Mutating an antibody Fv against a glutaredoxin domain-containing protein

The target was a glutaredoxin domain-containing protein from Alphaproteobacteria.

Target sequence: MPKAILYRMDLPNYTCGYGTAARDLLRQQNYDIEEHILRTRRETDAFKDKHHITTTPLIFIDGAKIGGFTDLKKHLKAKKPNTKRFWKR

Starting Fv, with each chain numbered sequentially: VH: EVQLAESGGGLVQPGGSLRLSCAASGFTLSDYATHWVRQVTGNGLEWVSTINRGGNTYYSDSVKGRFTVSRENAKNALFLQINGLRAGDTAVYYCARDLERNTGALELWGRGTLVTVSS VL: DIQMTQSPSSLSASLGDRVTITCRASQTEDNLLNWYQQKPGKAPKLLIYGDILRGIGVPSRFSGSGSGTDFTLTISSLQPEDFATYYCQQSNEEGQLTFGQGTRLEIK

A model of the two together, with the target as the first chain:
């Protein structure tokens, strides 16, 4: 199974909707997901500063930084089921 | 199995009050945000109110100050107290469960309960 | 205030047609864009959430696309059971939910 690392915000009174969508999309694509939950606004703001991002989620696939949910959609659209092309490096 | 069931609708005069109920079965209601959404016959959907997992409440401007949403965890039920009713409040009232704590995506819906405000 | 505008307000289409319905938000939000199907006399059903994800039991002929302020629901091959009204919906970070006005889809 390909591995993804997902950072998403899940506060006591609010869940980031695109973080949830990213998790569900990765599950649908059969990724092994390592989730890291940002549980406070302060923790989330520090994380955003560290990674130079303005929004959550943040996603890594096989060690490479993908970005947010829009970037994940782009990445998965480009990754067609064609094993000959996938291994052509 | 996993269901929401609304009740408490009926005919009421302008200025009157009703208490709507939403019973959850097959899951724990307090694990999710829950929403009230209404629909005038033949018209679109209008969000009314939300209570999130933490108990914070949110209201549309059209009902603020008149409606109160609450949850009774022991009963696994959601309630909407609707006061000062007007003709414009005539609608089918749905309760709906959020995907999670408060994403704004309404995954599970009840069948609705009709509130009619007569003149 | 977020406003959601759907186009068209209604349309008629034949079985097997490809149908598209668009939704425009008055501004970009950092929260989900969702689509619902409502058949006459029934509660709405979540079709698409997070722009592109199908809800439970939703046939693969339904797909979502778009980003920012412009979103599209597509039915790739219209079936008799797809006669319904379709709503887009989004929330803001202040906890407000907004629905589009709906699109009535009639089968010719």
């Amino acid at each position: 199974m390909p591995k993804a690392i997902l950072y998403r915000m899940d506060l006591p009174n609010y869940t980031c909707g695109y973080g949830t969508a990213a998790r569900d999309l990765l599950r649908q694509q059969n990724y092994d997901i390592e989730e890291h939950i940002l549980r406070t606004r302060r923790e989330t703001d520090a994380f955003k500063d560290k990674h130079h991002i303005t929004t959550t989620p943040l996603i890594f696939i096989d060690g490479a930084k993908i970005g947010g949910f829009t970037d994940l959609k782009k990445h998965l659209k480009a990754k067609k089921p064609n094993t000959k092309r996938f291994w052509k490096r | 199995e996993v269901q929401l069931a609304e009740s408490g609708g009926g005919l009421v005069q302008p200025g009157g009050s009703l208490r709507l109920s939403c019973a959850a079965s097959g899951f724990t209601l307090s694990d999710y945000a829950t929403h009230w959404v209404r629909q005038v016959t033949g018209n679109g959907l209008e969000w009314v109110s939300t209570i999130n997992r933490g108990g914070n409440t949110y209201y549309s401007d059209s009902v603020k100050g008149r409606f109160t949403v609450s949850r009774e965890n022991a009963k696994n039920a959601l309630f909407l107290q609707i006061n000062g009713l007007r003709a414009g409040d005539t609608a089918v009232y749905y309760c709906a469960r959020d995907l999670e704590r408060n994403t704004g995506a309404l995954e599970l819906w009840g069948r609705g309960t009709l509130v009619t405000v007569s003149s | 205030d977020i406003q959601m505008t759907q186009s068209p307000s209604s349309l008629s289409a034949s079985l097997g047609d490809r149908v598209t319905i668009t939704c425009r938000a008055s501004q970009t939000e950092d929260n989900l864009l969702n689509w619902y199907q409502q058949k006459p006399g029934k509660a709405p059903k979540l079709l698409i959430y997070g722009d592109i994800l199908r809800g439970i039991g939703v046939p693969s002929r339904f797909s979502g696309s778009g980003s920012g302020t412009d979103f599209t629901l597509t039915i790739s091959s219209l079936q008799p059971e797809d006669f319904a009204t379709y709503y887009c919906q989004q929330s803001n970070e202040e906890g407000q939910l907004t629905f589009g006005q709906g699109t009535r889809l009639e089968i010719k």

All structures and outcomes here were computed, and none was measured in an experiment.

The first round tried light-chain Leu53Thr, which the model judged less likely to bind than the starting design. The leucine, in CDR-L2, had rested against Ala21, Asp24 and Leu25 on a target helix, and with threonine the complex could not be placed reliably. A shorter, more polar side chain probably covered this largely hydrophobic patch less well. The starting design remained the incumbent.

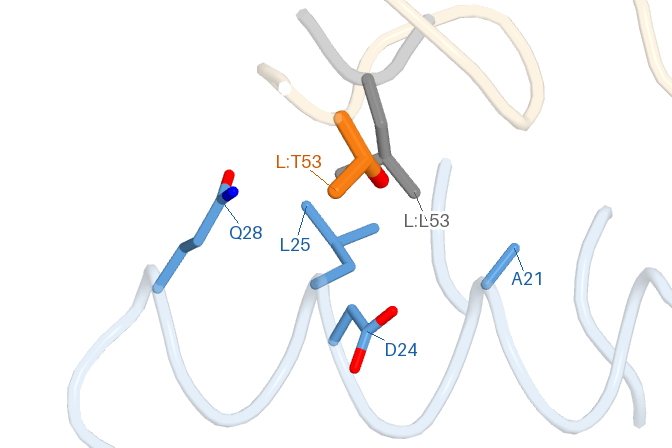
Light-chain Leu53Thr, with the old side chain in gray, the new one in orange and target Ala21, Asp24, Leu25 and Gln28 in blue. Throughout, dashed lines are the polar contacts of just the one model drawn; some don't hold up in repeat predictions, and the text doesn't count them.

Next door, light-chain Ile52Leu left the predicted likelihood of binding about the same. Both isomers lay against target Leu25 and Lys73, so the site appeared to accept either branching pattern in an aliphatic side chain of this size. Isoleucine stayed.

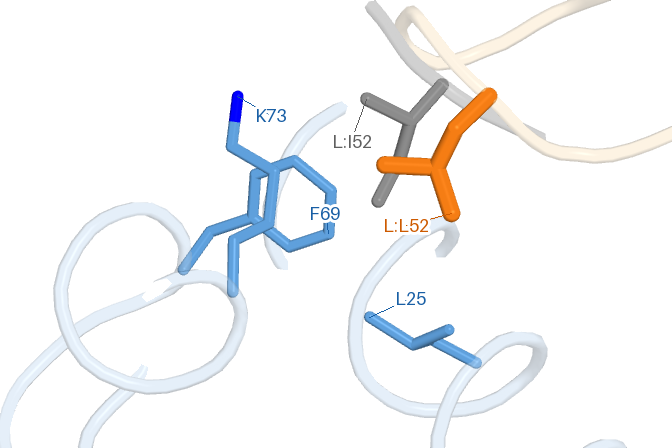
Light-chain Ile52Leu with target Leu25, Phe69 and Lys73.

With light-chain Leu32Pro, in CDR-L1, the design became far more likely to bind, by the model. Proline touched target Gly17 and Tyr18 just as leucine had, and the differences appeared elsewhere. Heavy-chain Asn102 gained hydrogen bonds to the backbone of target Asn13 and Thr15, and light-chain Glu93 met target Tyr14. Meanwhile, heavy-chain Asn52 lost its hold on target Asn13, and heavy-chain Thr103 left target Gly17. The compact, rigid ring may have let the Fv settle differently against the target loop. This variant became the incumbent.

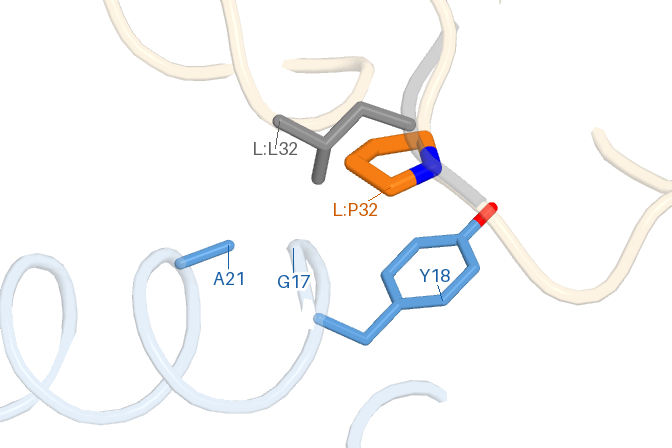
Light-chain Leu32Pro with target Gly17, Tyr18 and Ala21.

Light-chain Tyr49Val made predicted binding far less likely and was discarded. Although a framework residue, the tyrosine had lain against target Asp24 and hydrogen-bonded to it. Valine has neither the reach nor the hydroxyl for that job, which plausibly explains why the model found no dependable arrangement for the complex.

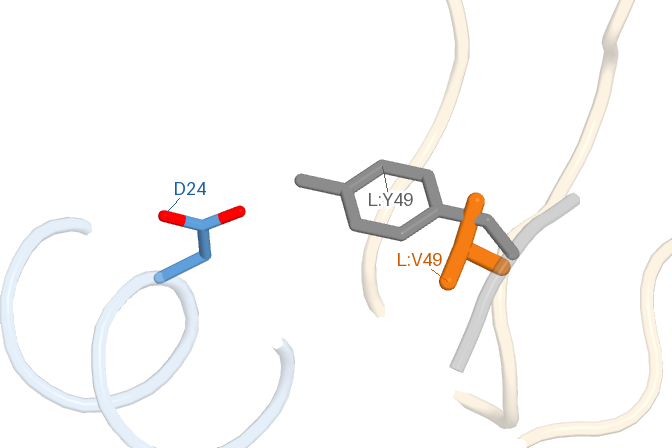
Light-chain Tyr49Val, laid onto the incumbent's pose, with target Asp24.

The following round combined heavy-chain Glu100Gln with light-chain Tyr49Asn, and the model rated the pair far less likely to bind. The glutamate, in CDR-H3, had touched target Thr20 and formed a salt bridge with target Arg23, which a neutral glutamine cannot do. Asparagine can donate a hydrogen bond, but was probably too short to replace tyrosine at target Asp24. The docking became uncertain, and the loss could not be divided between the mutations. Neither was kept.

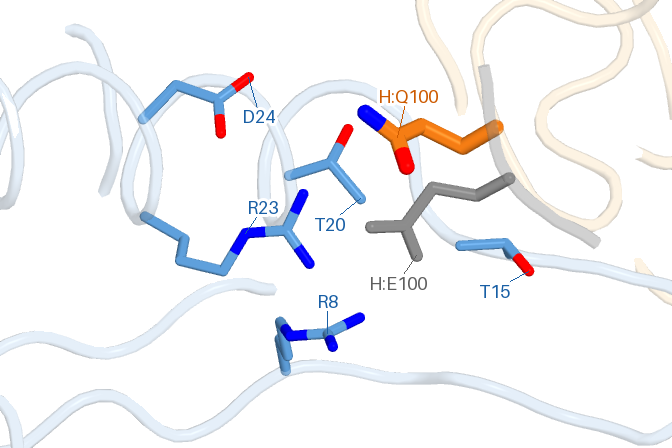
Heavy-chain Glu100Gln with target Arg8, Thr15, Thr20, Arg23 and Asp24.

Light-chain Tyr49Ser and Asp51Gly, made together, were also far less likely to bind in the model. The aspartate, in CDR-L2, had sat against target Tyr18 and hydrogen-bonded to it, and glycine removed that side chain entirely. Serine kept a hydroxyl at position 49, but much closer to the backbone than tyrosine holds it. No trustworthy pose emerged, and the incumbent stood. Since losing the tyrosine alone had already been so costly, this said little about the aspartate itself.

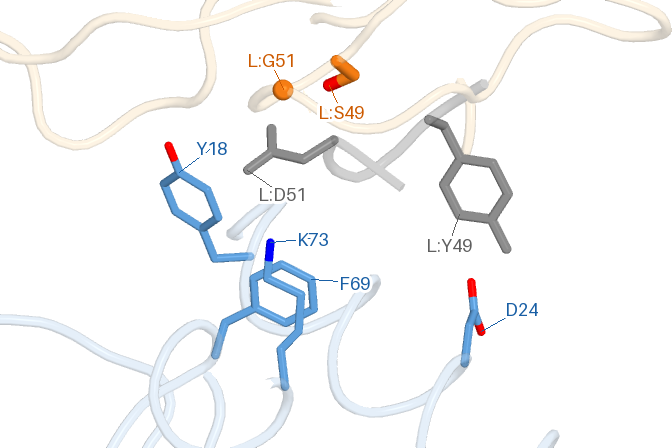
Light-chain Asp51Gly and Tyr49Ser with target Tyr18, Asp24, Phe69 and Lys73.

Heavy-chain Tyr58Thr with Thr103Ser came out about as likely to bind as the incumbent, by the model. The tyrosine, in CDR-H2, had only grazed target Asn13, and its replacement made no lasting contact. In CDR-H3, the threonine had leaned on target Thr15, whereas serine merely brushed Thr15 and Gly17. Heavy-chain Glu100 and Arg101 picked up contacts with target Thr15, and heavy-chain Asn52 with target Asn13, perhaps making up the difference. The pair was not carried forward.

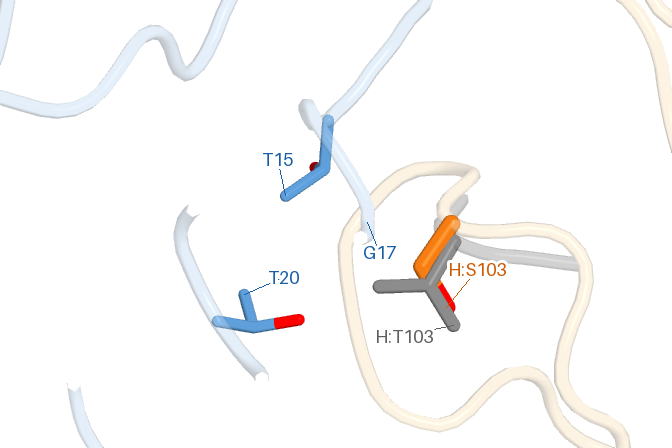
Heavy-chain Thr103Ser with target Thr15, Gly17 and Thr20.

Heavy-chain Glu100Gly, tried alone, lowered the modelled likelihood of binding. Glycine gave up both the contact with target Thr20 and the salt bridge to target Arg23. New hydrogen bonds appeared elsewhere, from heavy-chain Tyr58 to target Asn13 and from light-chain Asp30 and Asn31 to target Tyr14 and Gly17, but they evidently did not compensate. The acidic side chain therefore seemed useful, although glycine may also have loosened the loop. Glutamate was retained.

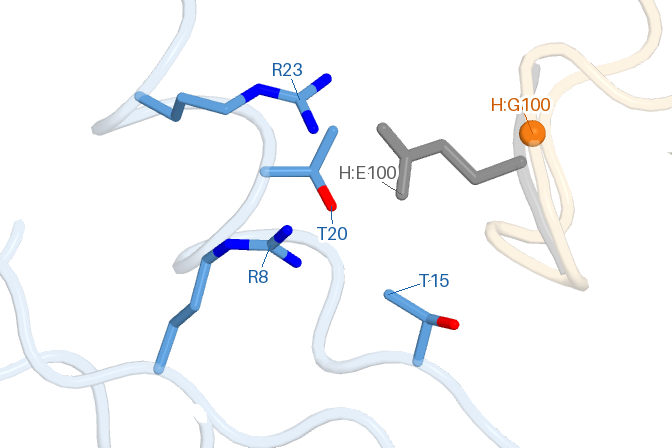
Heavy-chain Glu100Gly with target Arg8, Thr15, Thr20 and Arg23.

The model saw no appreciable change in the likelihood of binding with light-chain Asp30Asn. This CDR-L1 residue touched target Thr55 as either acid or amide, suggesting that its charge mattered little. Heavy-chain Asn102 lost its hydrogen bond to the backbone of target Asn13 while a few packing contacts formed elsewhere. The incumbent was unchanged.

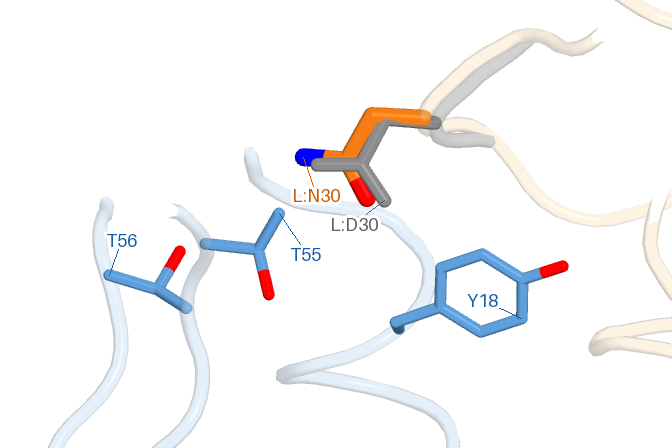
Light-chain Asp30Asn with target Tyr18, Thr55 and Thr56.

Pairing heavy-chain Tyr58His with light-chain Leu53Glu gave a design far less likely to bind, by the model, and it was dropped. The tyrosine had been at the margin of the interface, while the leucine had covered target Ala21 and Leu25. The variant could not be docked with any certainty. Glutamate was the likelier culprit, since it would bring a negative charge to a hydrophobic patch beside target Asp24, and threonine had already fared poorly there. The histidine was never tested alone, however.

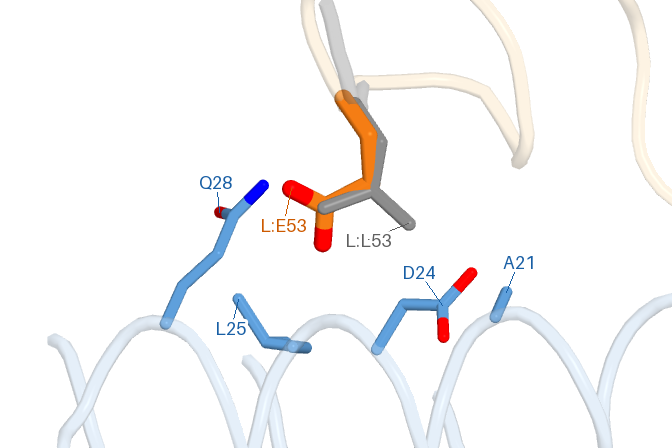
Light-chain Leu53Glu, laid onto the incumbent's pose, with target Ala21, Asp24, Leu25 and Gln28.

After heavy-chain Arg101Val, binding was predicted to be about as likely as before. The arginine had formed a salt bridge with target Asp10 but also lay near the positive charge of target Arg39, so attraction and repulsion may have roughly cancelled. Valine had neither interaction and touched target Asn13 instead. Among other shifts, light-chain Asp51 gained a salt bridge to target Lys73, and light-chain Glu93 lost one to target Arg41. Arginine stayed in place.

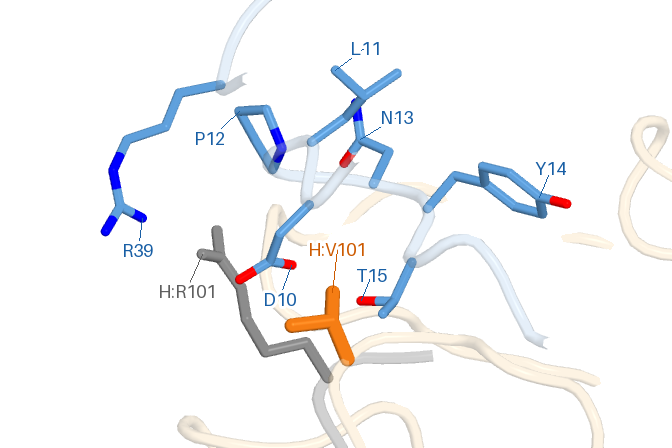
Heavy-chain Arg101Val with target Asp10, Leu11, Pro12, Asn13, Tyr14, Thr15 and Arg39.

Light-chain Ile52Phe was less likely to bind, according to the model, and was set aside. In the incumbent, isoleucine contacted target Phe69 and Lys73, and phenylalanine kept these while adding target Leu25. Farther away, heavy-chain Thr103 replaced heavy-chain Glu100 against target Thr20. The contacts did not clearly explain the decline. Given that leucine had been tolerated, the ring may simply have been too bulky for the site.

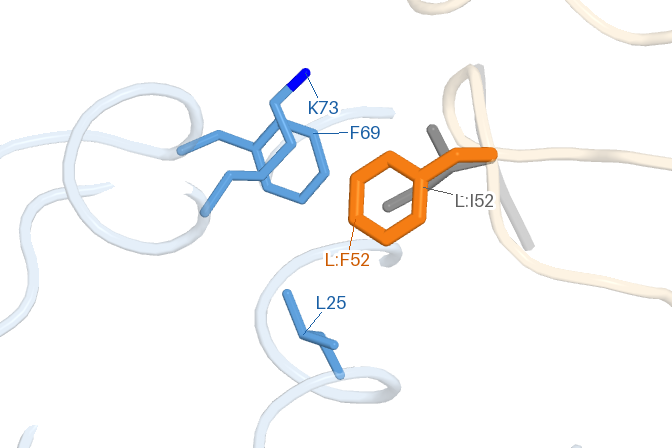
Light-chain Ile52Phe with target Leu25, Phe69 and Lys73.

For light-chain Tyr49Leu, the model made binding far less likely. Leucine offered more hydrophobic bulk than valine, but still could not hydrogen-bond to target Asp24, and again no convincing complex formed. Taken with the asparagine and serine variants, this suggested that the site needed tyrosine's combination of a long aromatic body and a polar tip. The incumbent held.

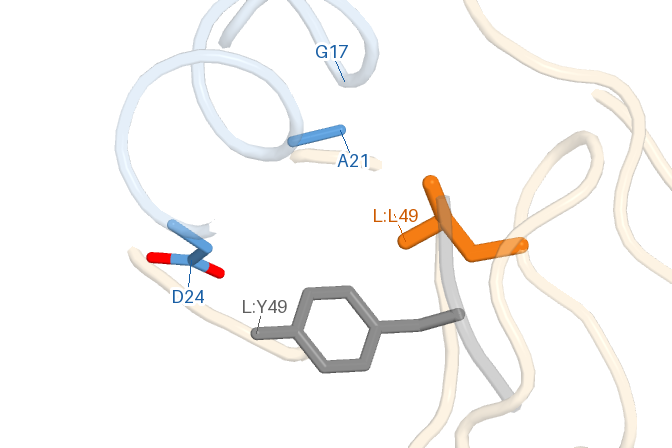
Light-chain Tyr49Leu with target Gly17, Ala21 and Asp24.

Heavy-chain Asn52Thr and Arg53Met, both in CDR-H2, together raised the predicted likelihood of binding. The asparagine had only skimmed target Pro12 and Asn13, and the arginine had made no consistent contact. Now threonine sat against Asn13 and hydrogen-bonded to it, while methionine lay on the nonpolar ring of Pro12. Heavy-chain Gly54 also formed a backbone hydrogen bond with target Pro12, and heavy-chain Asn56 engaged target Asn13. A closer fit between the loops probably accounted for the gain, though neither mutation could be credited alone. The double mutant became the incumbent.

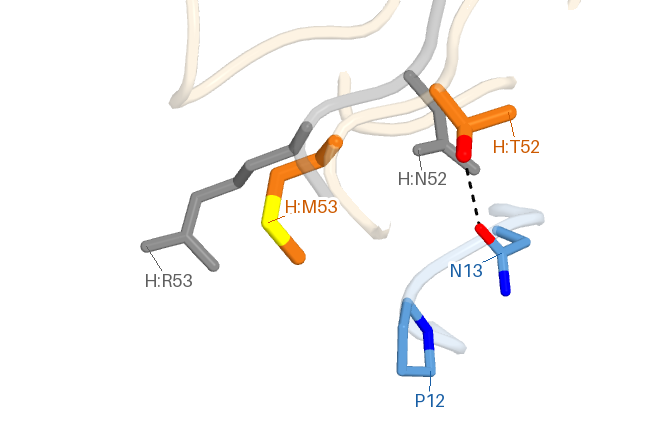
Heavy-chain Asn52Thr and Arg53Met with target Pro12 and Asn13.

Heavy-chain Gly104Asp, in CDR-H3, was more likely to bind than that incumbent, by the model. Neither glycine nor aspartate made persistent contact with the target, so the effect was presumably indirect. Nearby, heavy-chain Asn102 gained hydrogen bonds to the backbone of target Leu11 and Pro12 and settled against Asn13. Heavy-chain Met53 lost its contact with target Pro12, and heavy-chain Glu100 and Arg101 lost theirs with target Thr15. Replacing a flexible glycine may have favored a loop shape that presented Asn102 better. The mutation was kept.

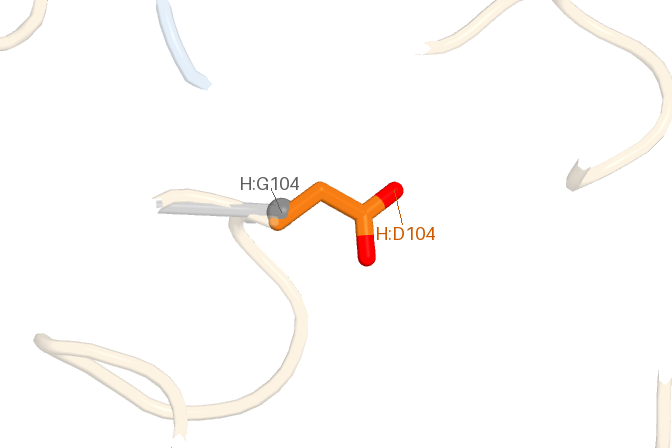
Heavy-chain Gly104Asp, with no target residue close enough to be drawn.

The best design of the run thus carried light-chain Leu32Pro and heavy-chain Asn52Thr, Arg53Met and Gly104Asp. The model placed it on the target with confidence and rated it far more likely to bind than the starting Fv.

Final sequence: VH: EVQLAESGGGLVQPGGSLRLSCAASGFTLSDYATHWVRQVTGNGLEWVSTITMGGNTYYSDSVKGRFTVSRENAKNALFLQINGLRAGDTAVYYCARDLERNTDALELWGRGTLVTVSS VL: DIQMTQSPSSLSASLGDRVTITCRASQTEDNPLNWYQQKPGKAPKLLIYGDILRGIGVPSRFSGSGSGTDFTLTISSLQPEDFATYYCQQSNEEGQLTFGQGTRLEIK

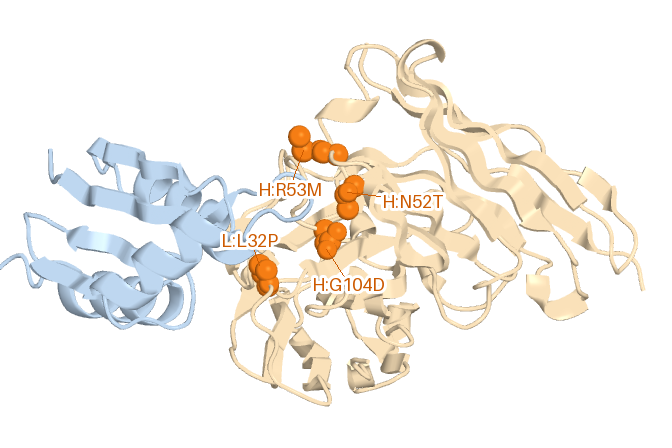
The whole final complex, with the target in pale blue, the binder in pale orange and the side chains that differ from the start as orange spheres.

On the target's helical face, the predictions favored tyrosine at light-chain 49 to hydrogen-bond with Asp24, leucine at light-chain 53 over Ala21 and Leu25, and a medium-sized aliphatic residue at light-chain 52 near Leu25, Phe69 and Lys73. They also favored proline at light-chain 32 against Gly17 and Tyr18, and glutamate at heavy-chain 100 opposite Arg23. Light-chain Asp51 hydrogen-bonded to target Tyr18, but its contribution was never isolated.

Along the target loop from Leu11 to Thr15, the preferred design used small polar side chains and backbone hydrogen bonds, from heavy-chain Thr52, Gly54, Asn56 and Asn102, with aspartate at heavy-chain 104 apparently helping indirectly. Light-chain 30 and heavy-chain 101 tolerated the substitutions tried, as did heavy-chain 58 and 103 when changed together to threonine and serine. The predictions argued against replacing light-chain Tyr49, putting a polar or acidic residue at light-chain 53, enlarging light-chain 52 to an aromatic ring, or removing the acid that faced target Arg23.